The target is a WbqC-like protein family protein.

Target sequence: MRVAIHQPNYFPWSGYFYKMFFCDIFVFLDDVQYSKNSFINRNRIKTPNGASWLTVPVKASMKDKINEVTFAKKDWQIKHIKTLDGNYAKAPYYNKYREELFAKLTEPVSNLAELNINLLKVIAKWLEVPCQFVLSSEIGSNQTGDDRLIDIILKIGGTSYLSGRGGAKYQDENKFLSKGLGFQYYDFTPPLYSQLWGESIPGLSIIDMLFNCGEKSRDILLNK

Starting minibinder sequence: MLTPAQQKILDEAKAEFKARGGGDENDFMSAFMDAFGVDEDSDNFDEIFTLIAESAIDEFLNF

Predicted structure:
Amino acid sequence: MRVAIHQPNYFPWSGYFYKMFFCDIFVFLDDVQYSKNSFINRNRIKTPNGASWLTVPVKASMKDKINEVTFAKKDWQIKHIKTLDGNYAKAPYYNKYREELFAKLTEPVSNLAELNINLLKVIAKWLEVPCQFVLSSEIGSNQTGDDRLIDIILKIGGTSYLSGRGGAKYQDENKFLSKGLGFQYYDFTPPLYSQLWGESIPGLSIIDMLFNCGEKSRDILLNK
Amino acid sequence: MLTPAQQKILDEAKAEFKARGGGDENDFMSAFMDAFGVDEDSDNFDEIFTLIAESAIDEFLNF
Repeated sequence: MRVAIHQPNYFPWSGYFYKMFFCDIFVFLDDVQYSKNSFINRNRIKTPNGASWLTVPVKASMKDKINEVTFAKKDWQIKHIKTLDGNYAKAPYYNKYREELFAKLTEPVSNLAELNINLLKVIAKWLEVPCQFVLSSEIGSNQTGDDRLIDIILKIGGTSYLSGRGGAKYQDENKFLSKGLGFQYYDFTPPLYSQLWGESIPGLSIIDMLFNCGEKSRDILLNK
Repeated sequence: MLTPAQQKILDEAKAEFKARGGGDENDFMSAFMDAFGVDEDSDNFDEIFTLIAESAIDEFLNF
């Protein structure tokens, strides 16, 4: 049983979802300390003038967990909807996803982790991701760092950890092996696909791909 | 493109990030934005965030 573990990001880029196709269980780290100035509350979309950040305004205290972070402004969902409508109205598949996406953006939630996980699950559904999703808060661990990841994997009956080669540079593979766990890698090359307004920009949110490519997005992501 | 001084800050922050046990791209970005002394209320936040994210894009593509 291969396990991937990741913090829940706001509209992450394509590699986030690529990883989900190569694990049996994907664990959202919703109960770890919130990392300010990160991708948890922002990602990039395309505008006529290039890439632009779509940022959720958050209110966080020191040492808040991601599932304790709340929202700083009350009208941010409407602003994000207007921004998406203004930039993606001409994308071939925008209207296919628009209504369900906006329902999820405006669904009442208690915190940033809940928002992100709701959005990640709807996108994973559109991509036909086959893995199971689990929250680290539902498992529980009193460990930190790599020891927390190992503890979570063992508690859910996992046998190996899935890492990207970029992230693996910063982890201690031997800690996993010493606990009897495999340490697996994946390689991701971001696919080329048609975008609005001239040349393609790398590192945009997955929603740019979905709005431009629709149901082909899964095969494009998997290089089929 | 990072200046030589900015590249030195990035290299030192990568070493510290590894020494503290790493994390994912969120912990990476948080540590590096702290090392540059830039926060969400800074006028140059989007510029610096983009610069760092793009200069470390190979790591982010495979986290």

Every structure and outcome here comes from computed predictions rather than measurements.

## Step 1: Position 63

Problem: Is changing F to Y at binder position 63 predicted to weaken or strengthen association with the target?

Solution: It is predicted to do neither. F63 rests against target G167 and Y170, and its backbone hydrogen-bonds to target K19 and G164. Y63 instead lies against target G166 and G167, without those bonds. The contacts do not explain why the losses cost so little. The starting design remains the current lead.

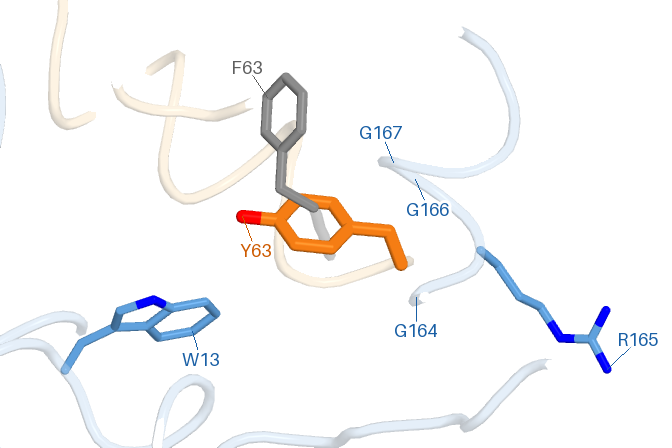
F to Y at position 63 near target G164, G166 and G167, with the old binder laid onto the new pose, the old side chain gray, the new one orange and target residues blue. Only one of the repeated predictions is pictured each time, with dashes for its possible hydrogen bonds; the text goes by what most predictions agree on, which may be fewer bonds.

## Step 2: Positions 20 and 61

Problem: Do R to Q at position 20 and L to Q at position 61 together reduce the binder's predicted affinity?

Solution: No, they leave it about as it is. Binder position 20 has no lasting target contact either way. L61 sits against target W13 and P190, whereas Q61 only grazes target R165 and G166, suggesting that this hydrophobic contact is dispensable. Neither mutation is kept.

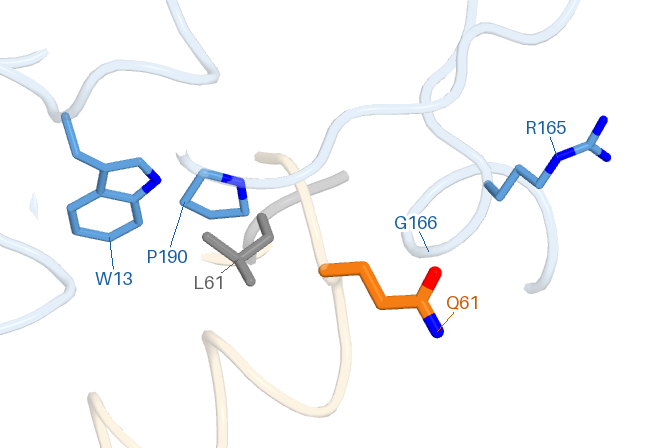
L to Q at position 61, with target W13, R165, G166 and P190.

## Step 3: Position 26

Problem: Would N to A at position 26 be expected to make binding worse or better?

Solution: Far worse, by prediction. N26, in the binder's second helix, hydrogen-bonds to target N9 and to the backbone of target F39 and I40. Alanine's methyl group cannot make such bonds. A26 contacts target Q7 instead and the pose shifts, so the amide probably anchors the helix to these loops. N26 stays.

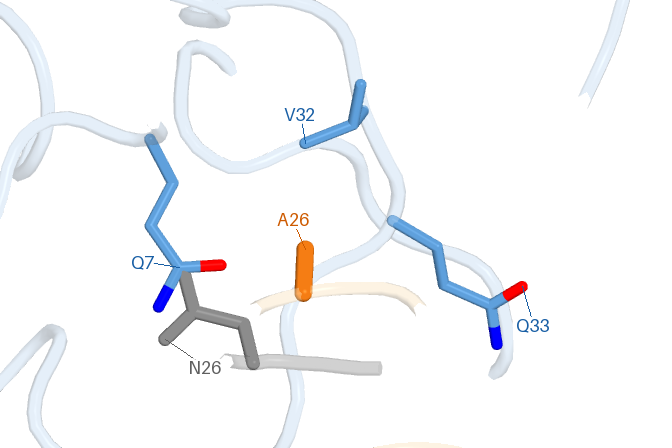
N to A at position 26 near target Q7, V32 and Q33, with the old binder overlaid on the new pose.

## Step 4: Position 33

Problem: What does M to R at position 33 do to the modelled interaction?

Solution: It loosens the modelled interaction greatly. Binder M33 leans on target N37, while R33 hardly reaches target S35 and K36, and the binder changes pose. A positive charge may be unwelcome beside that lysine, or the methionine's packing may be hard to replace. The current lead keeps M33.

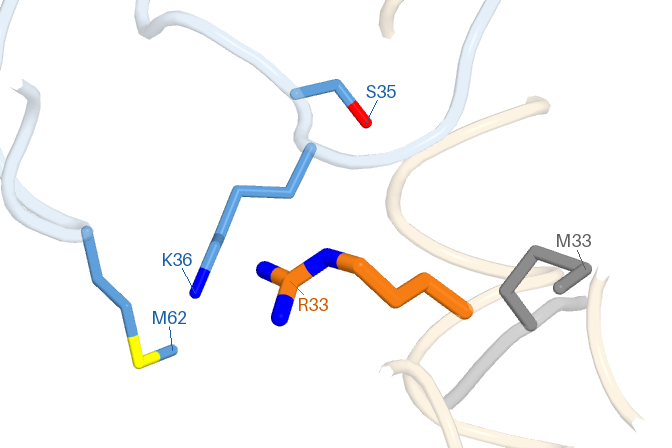
M to R at position 33 near target S35, K36 and M62, with the old binder overlaid on the new pose.

## Step 5: Position 14

Problem: After K to R at position 14, is the binder predicted to attach better than before?

Solution: Yes, it is predicted to attach better. K14, in the binder's first helix, only brushes target Y170. R14 both lies against that tyrosine and hydrogen-bonds to it. Arginine's flat guanidinium group suits an aromatic ring bearing a hydroxyl, which plausibly explains the gain. This variant becomes the current lead.

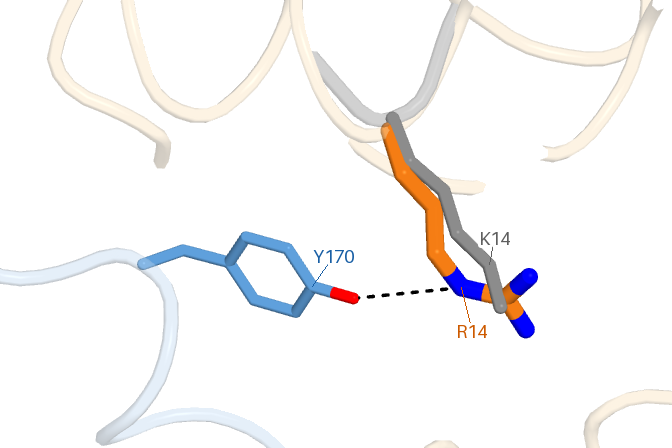
K to R at position 14, beside target Y170.

## Step 6: Positions 26 and 45

Problem: What happens to affinity when N to Q at position 26 and F to Y at position 45 are introduced?

Solution: Predicted affinity falls. The longer Q26 bonds to the backbone of target Q33 and S35, giving up the bonds to target N9, F39 and I40. Binder Y45 stays against target R42 but trades packing with target N37 for a bond to the target's K36 backbone. This step alone cannot apportion the blame, and both mutations are dropped.

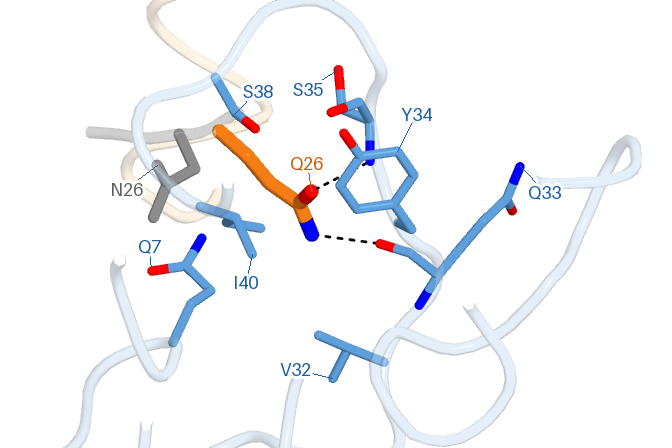
N to Q at position 26, with target Q7, Q33, S35, S38 and I40.

## Step 7: Position 59

Problem: Does E to Y at position 59 weaken or strengthen the association?

Solution: It weakens the computed association. Binder E59 forms a salt bridge with target K169 and a hydrogen bond with target Y170. Y59 offers only packing against that tyrosine, which loses its contacts with binder R14 and F17. The neutral ring seems to sacrifice a charge pair while displacing useful neighbours. E59 stays.

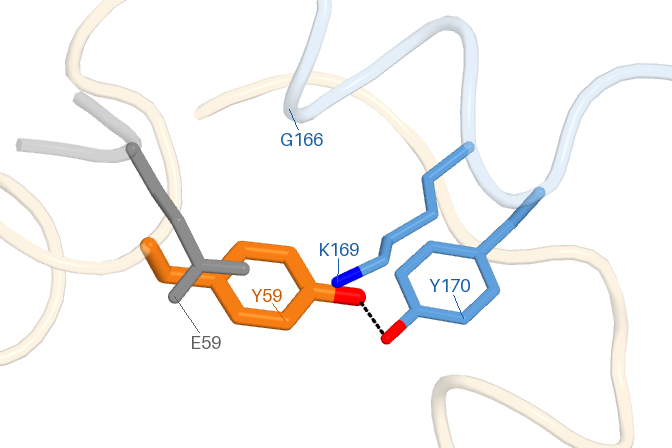
E to Y at position 59, with target G166, K169 and Y170.

## Step 8: Position 25

Problem: Does E to A at position 25 reduce the binder's affinity?

Solution: No, it raises the predicted affinity. E25 hydrogen-bonds to target H6 and N9 and touches target F39, whereas A25 simply rests against target W13. Burying a carboxylate means stripping away its water, which may cost more than those bonds repay; alanine also favors a helix. A25 joins R14 in the current lead.

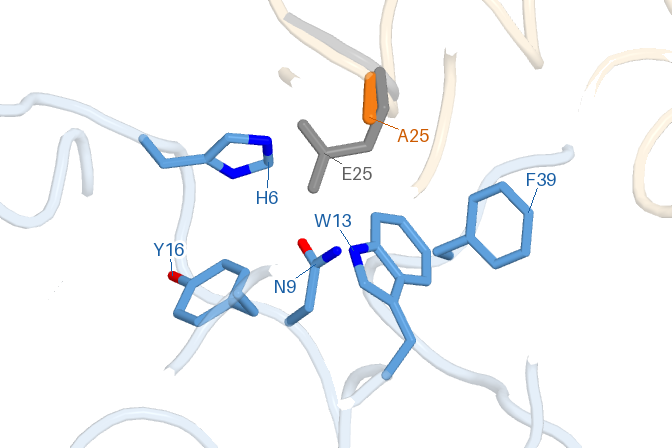
E to A at position 25, with target H6, N9, W13 and F39.

## Step 9: Position 53

Problem: Hypothetically, would A to F at position 53 make this binder worse at binding or better?

Solution: Neither, according to the prediction. A53, in the binder's third helix, scarcely meets target F39, while F53 nestles among target W13, F39, R44, W53 and G203. However, binder D24 loses contacts with target H6 and Q7, and binder E54 loses packing with target R44, perhaps offsetting the gain. The current lead is unchanged.

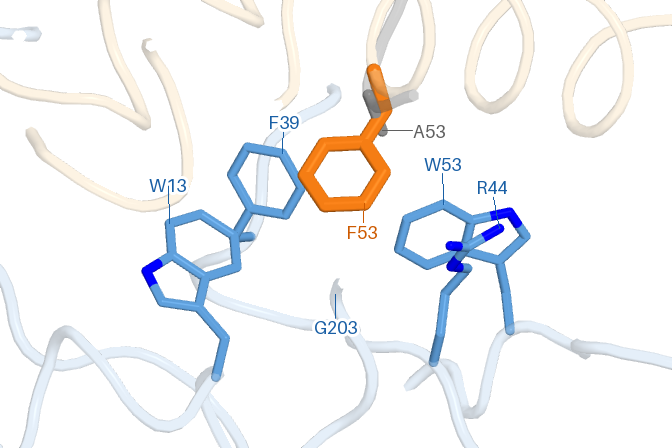
A to F at position 53, among target W13, F39, R44, W53 and G203.

## Step 10: Position 61

Problem: What does L to D at position 61 do to the interaction?

Solution: Nothing notable; the predicted interaction holds. D61 gives up leucine's contact with target W13, but keeps target P190, touches target F188 and hydrogen-bonds to the target's G15 backbone. As in step 2, a polar side chain appears acceptable here. The current lead retains L61.

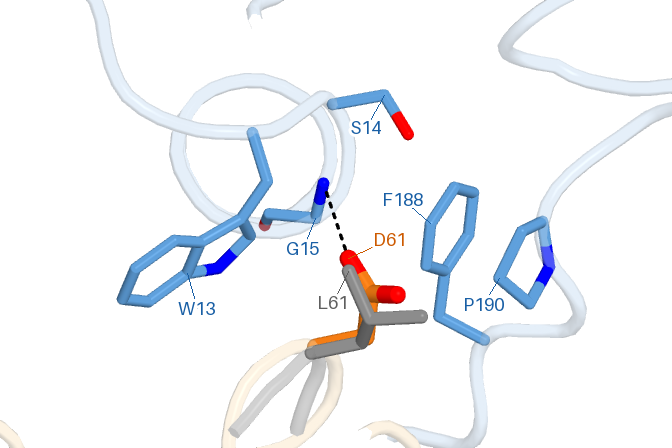
L to D at position 61, with target W13, G15, F188 and P190.

## Step 11: Position 45

Problem: After F to L at position 45, does the binder attach better?

Solution: No, it is expected to attach less well. The ring of binder F45 lies against target N37 and R42, both of which L45 only skims. A broad aromatic face probably covers these flat amide and guanidinium groups better than a smaller, branched side chain can. F45 stays.

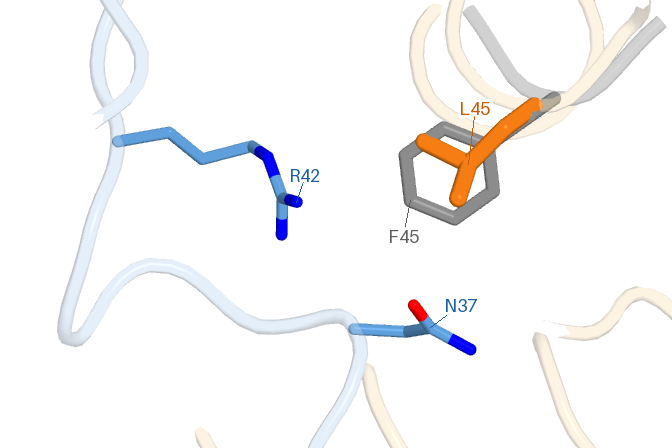
F to L at position 45, beside target N37 and R42.

## Step 12: Position 63

Problem: What happens to affinity when F to Y at position 63 enters the current lead, which now carries R14 and A25?

Solution: Computed affinity falls. Y63 keeps its backbone bond to target K19 and adds one to target G164, but no longer rests on target G166 or Y170. Binder N62 also loses a backbone bond to target G167. These losses may matter, though the contacts do not clearly explain the difference from step 1. F63 is retained.

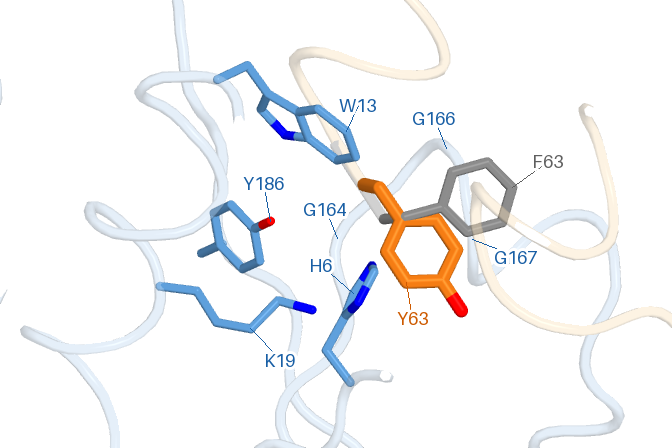
F to Y at position 63, with target K19, G164, G166 and G167.

## Step 13: Positions 30 and 62

Problem: Do S to N at position 30 and N to F at position 62 weaken or strengthen the association?

Solution: They sharply weaken the predicted association. Binder N30 loses serine's hydrogen bond to the target's K36 backbone, contacting target S35 and N37 instead. Binder F62 lies against target F188 and P190 but lacks asparagine's bonds to the target backbone at G167 and F188. Either mutation, or both, could be responsible, and neither is kept.

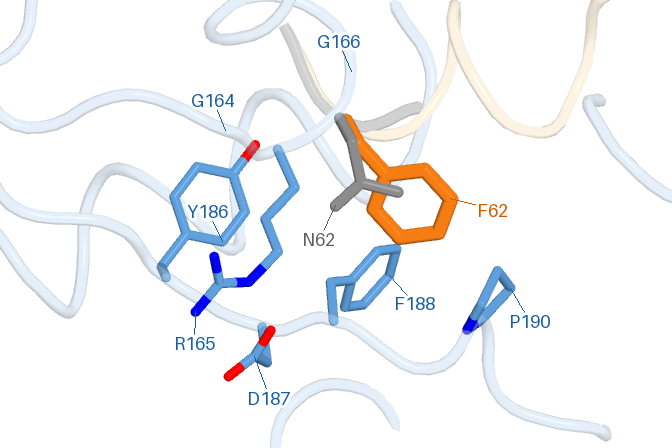
N to F at position 62, with target R165, G166, F188 and P190.

## Step 14: Positions 28 and 53

Problem: Do F to L at position 28 and A to F at position 53 together reduce affinity?

Solution: No, they raise the predicted affinity. Binder L28 touches target Y170, as F28 does, and binder F53 again settles among target W13, F39, R44, W53 and G203. Since F53 alone changes little in step 9, the gain seems to require L28, either by itself or in partnership with F53. Its contacts do not reveal why. Both mutations enter the current lead.

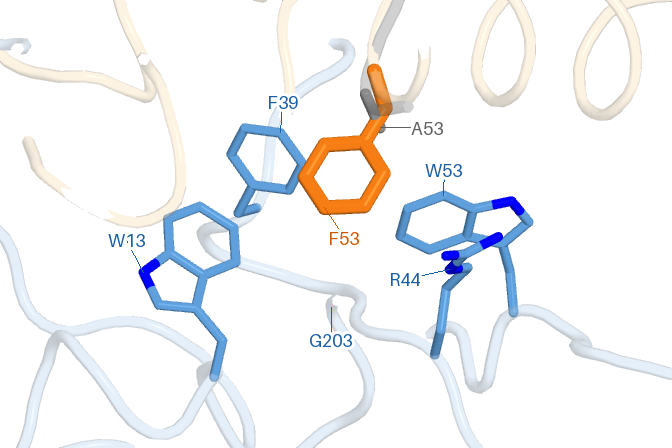
A to F at position 53, surrounded by target W13, F39, R44, W53 and G203.

## Step 15: Position 45

Problem: Would F to Y at position 45, on its own, make binding worse or better?

Solution: Neither, in the modelled complex. Y45 preserves the ring's packing with target N37 and R42 and adds a hydrogen bond to the former. Alongside step 11, this suggests that the aromatic ring is what counts. It also casts suspicion on binder Q26 in step 6, although the surrounding sequence differs. F45 stays.

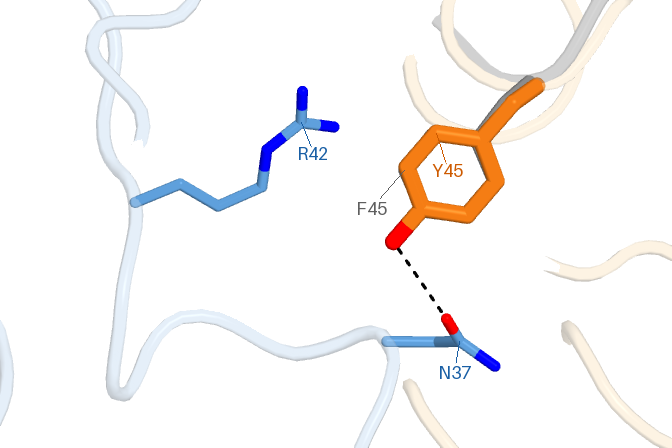
F to Y at position 45, beside target N37 and R42.

## Step 16: Position 53

Problem: What does F to M at position 53 do to the interaction?

Solution: Very little; the computed interaction holds. M53 still meets target F39, R44 and W53, though it no longer reaches target W13 or G203. A flexible hydrophobic chain apparently serves about as well as a ring here. The current lead keeps F53.

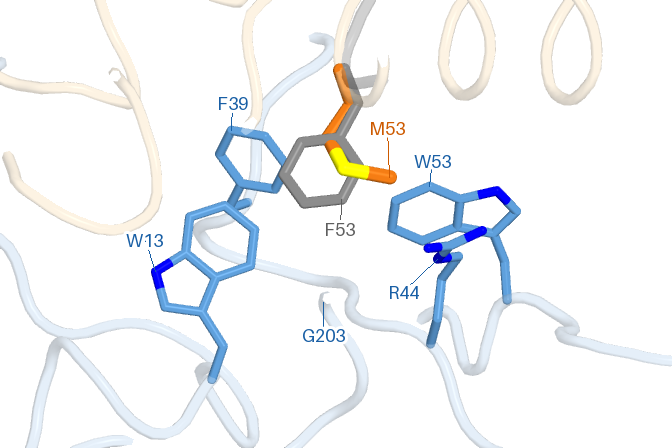
F to M at position 53, among target W13, F39, R44, W53 and G203.

## Step 17: Position 26

Problem: After N to D at position 26, does the binder attach better than before?

Solution: No, it is predicted to attach about as before. D26 loses a hydrogen bond to target Q7 but preserves those to target N9 and the target backbone at F39 and I40. Aspartate matches asparagine's length and shape, unlike alanine or glutamine, so accurate placement of the polar group likely matters most. N26 is retained.

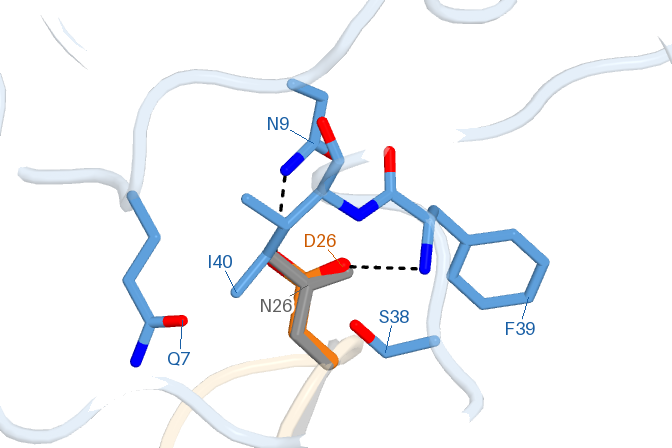
N to D at position 26, with target Q7, N9, S38, F39 and I40.

## Step 18: Position 62

Problem: What happens to affinity when N to K at position 62 is introduced?

Solution: Predicted affinity holds steady. K62 loses asparagine's hydrogen bond and packing with target F188, but its backbone still bonds to target R165 and G166. The F188 bond therefore looks dispensable, and its loss alone is unlikely to explain step 13. The mutation is not carried forward.

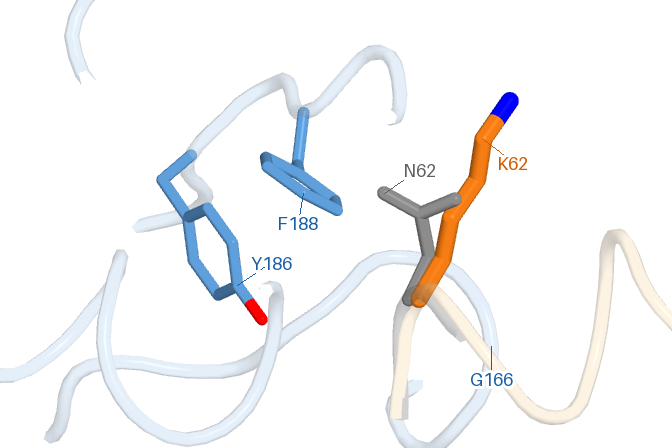
N to K at position 62, with target G166, Y186 and F188.

## What this target wants

The best design carries K to R at position 14, E to A at position 25, F to L at position 28 and A to F at position 53. It is predicted to bind far better than the starting design, with a confidently modelled interface.

Final sequence: MLTPAQQKILDEARAEFKARGGGDANDLMSAFMDAFGVDEDSDNFDEIFTLIFESAIDEFLNF

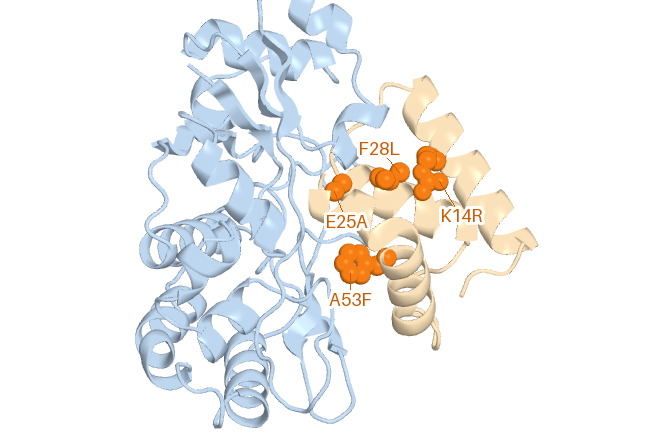
The whole final complex, with the target pale blue, the binder pale orange and side chains that differ from the start as orange spheres.

Along the target loop from S35 to I40, the predictions favor a short polar side chain, N or D, at binder position 26, and methionine over arginine at 33. Binder position 45 does best with an aromatic ring, F or Y, against target N37 and R42. At binder position 25, alanine is preferred to glutamate despite the lost hydrogen bonds.

Around target Y170, they favor arginine at binder position 14 and glutamate at 59. Binder L28 is favored in the company of a large hydrophobic residue, F or M, at 53, facing target F39, R44 and W53. Binder F49 also packs broadly, and binder D39, D46 and E54 form salt bridges with target K36, R42 and R44 respectively, though no mutation tests them.

Binder position 61 tolerates polar residues and 62 accepts lysine, without predicted gain. The predictions argue most strongly against binder A26, R33 and the pairing of N30 with F62. They also disfavor binder L45, Y59, Q26 paired with Y45, and Y63 once R14 and A25 are present.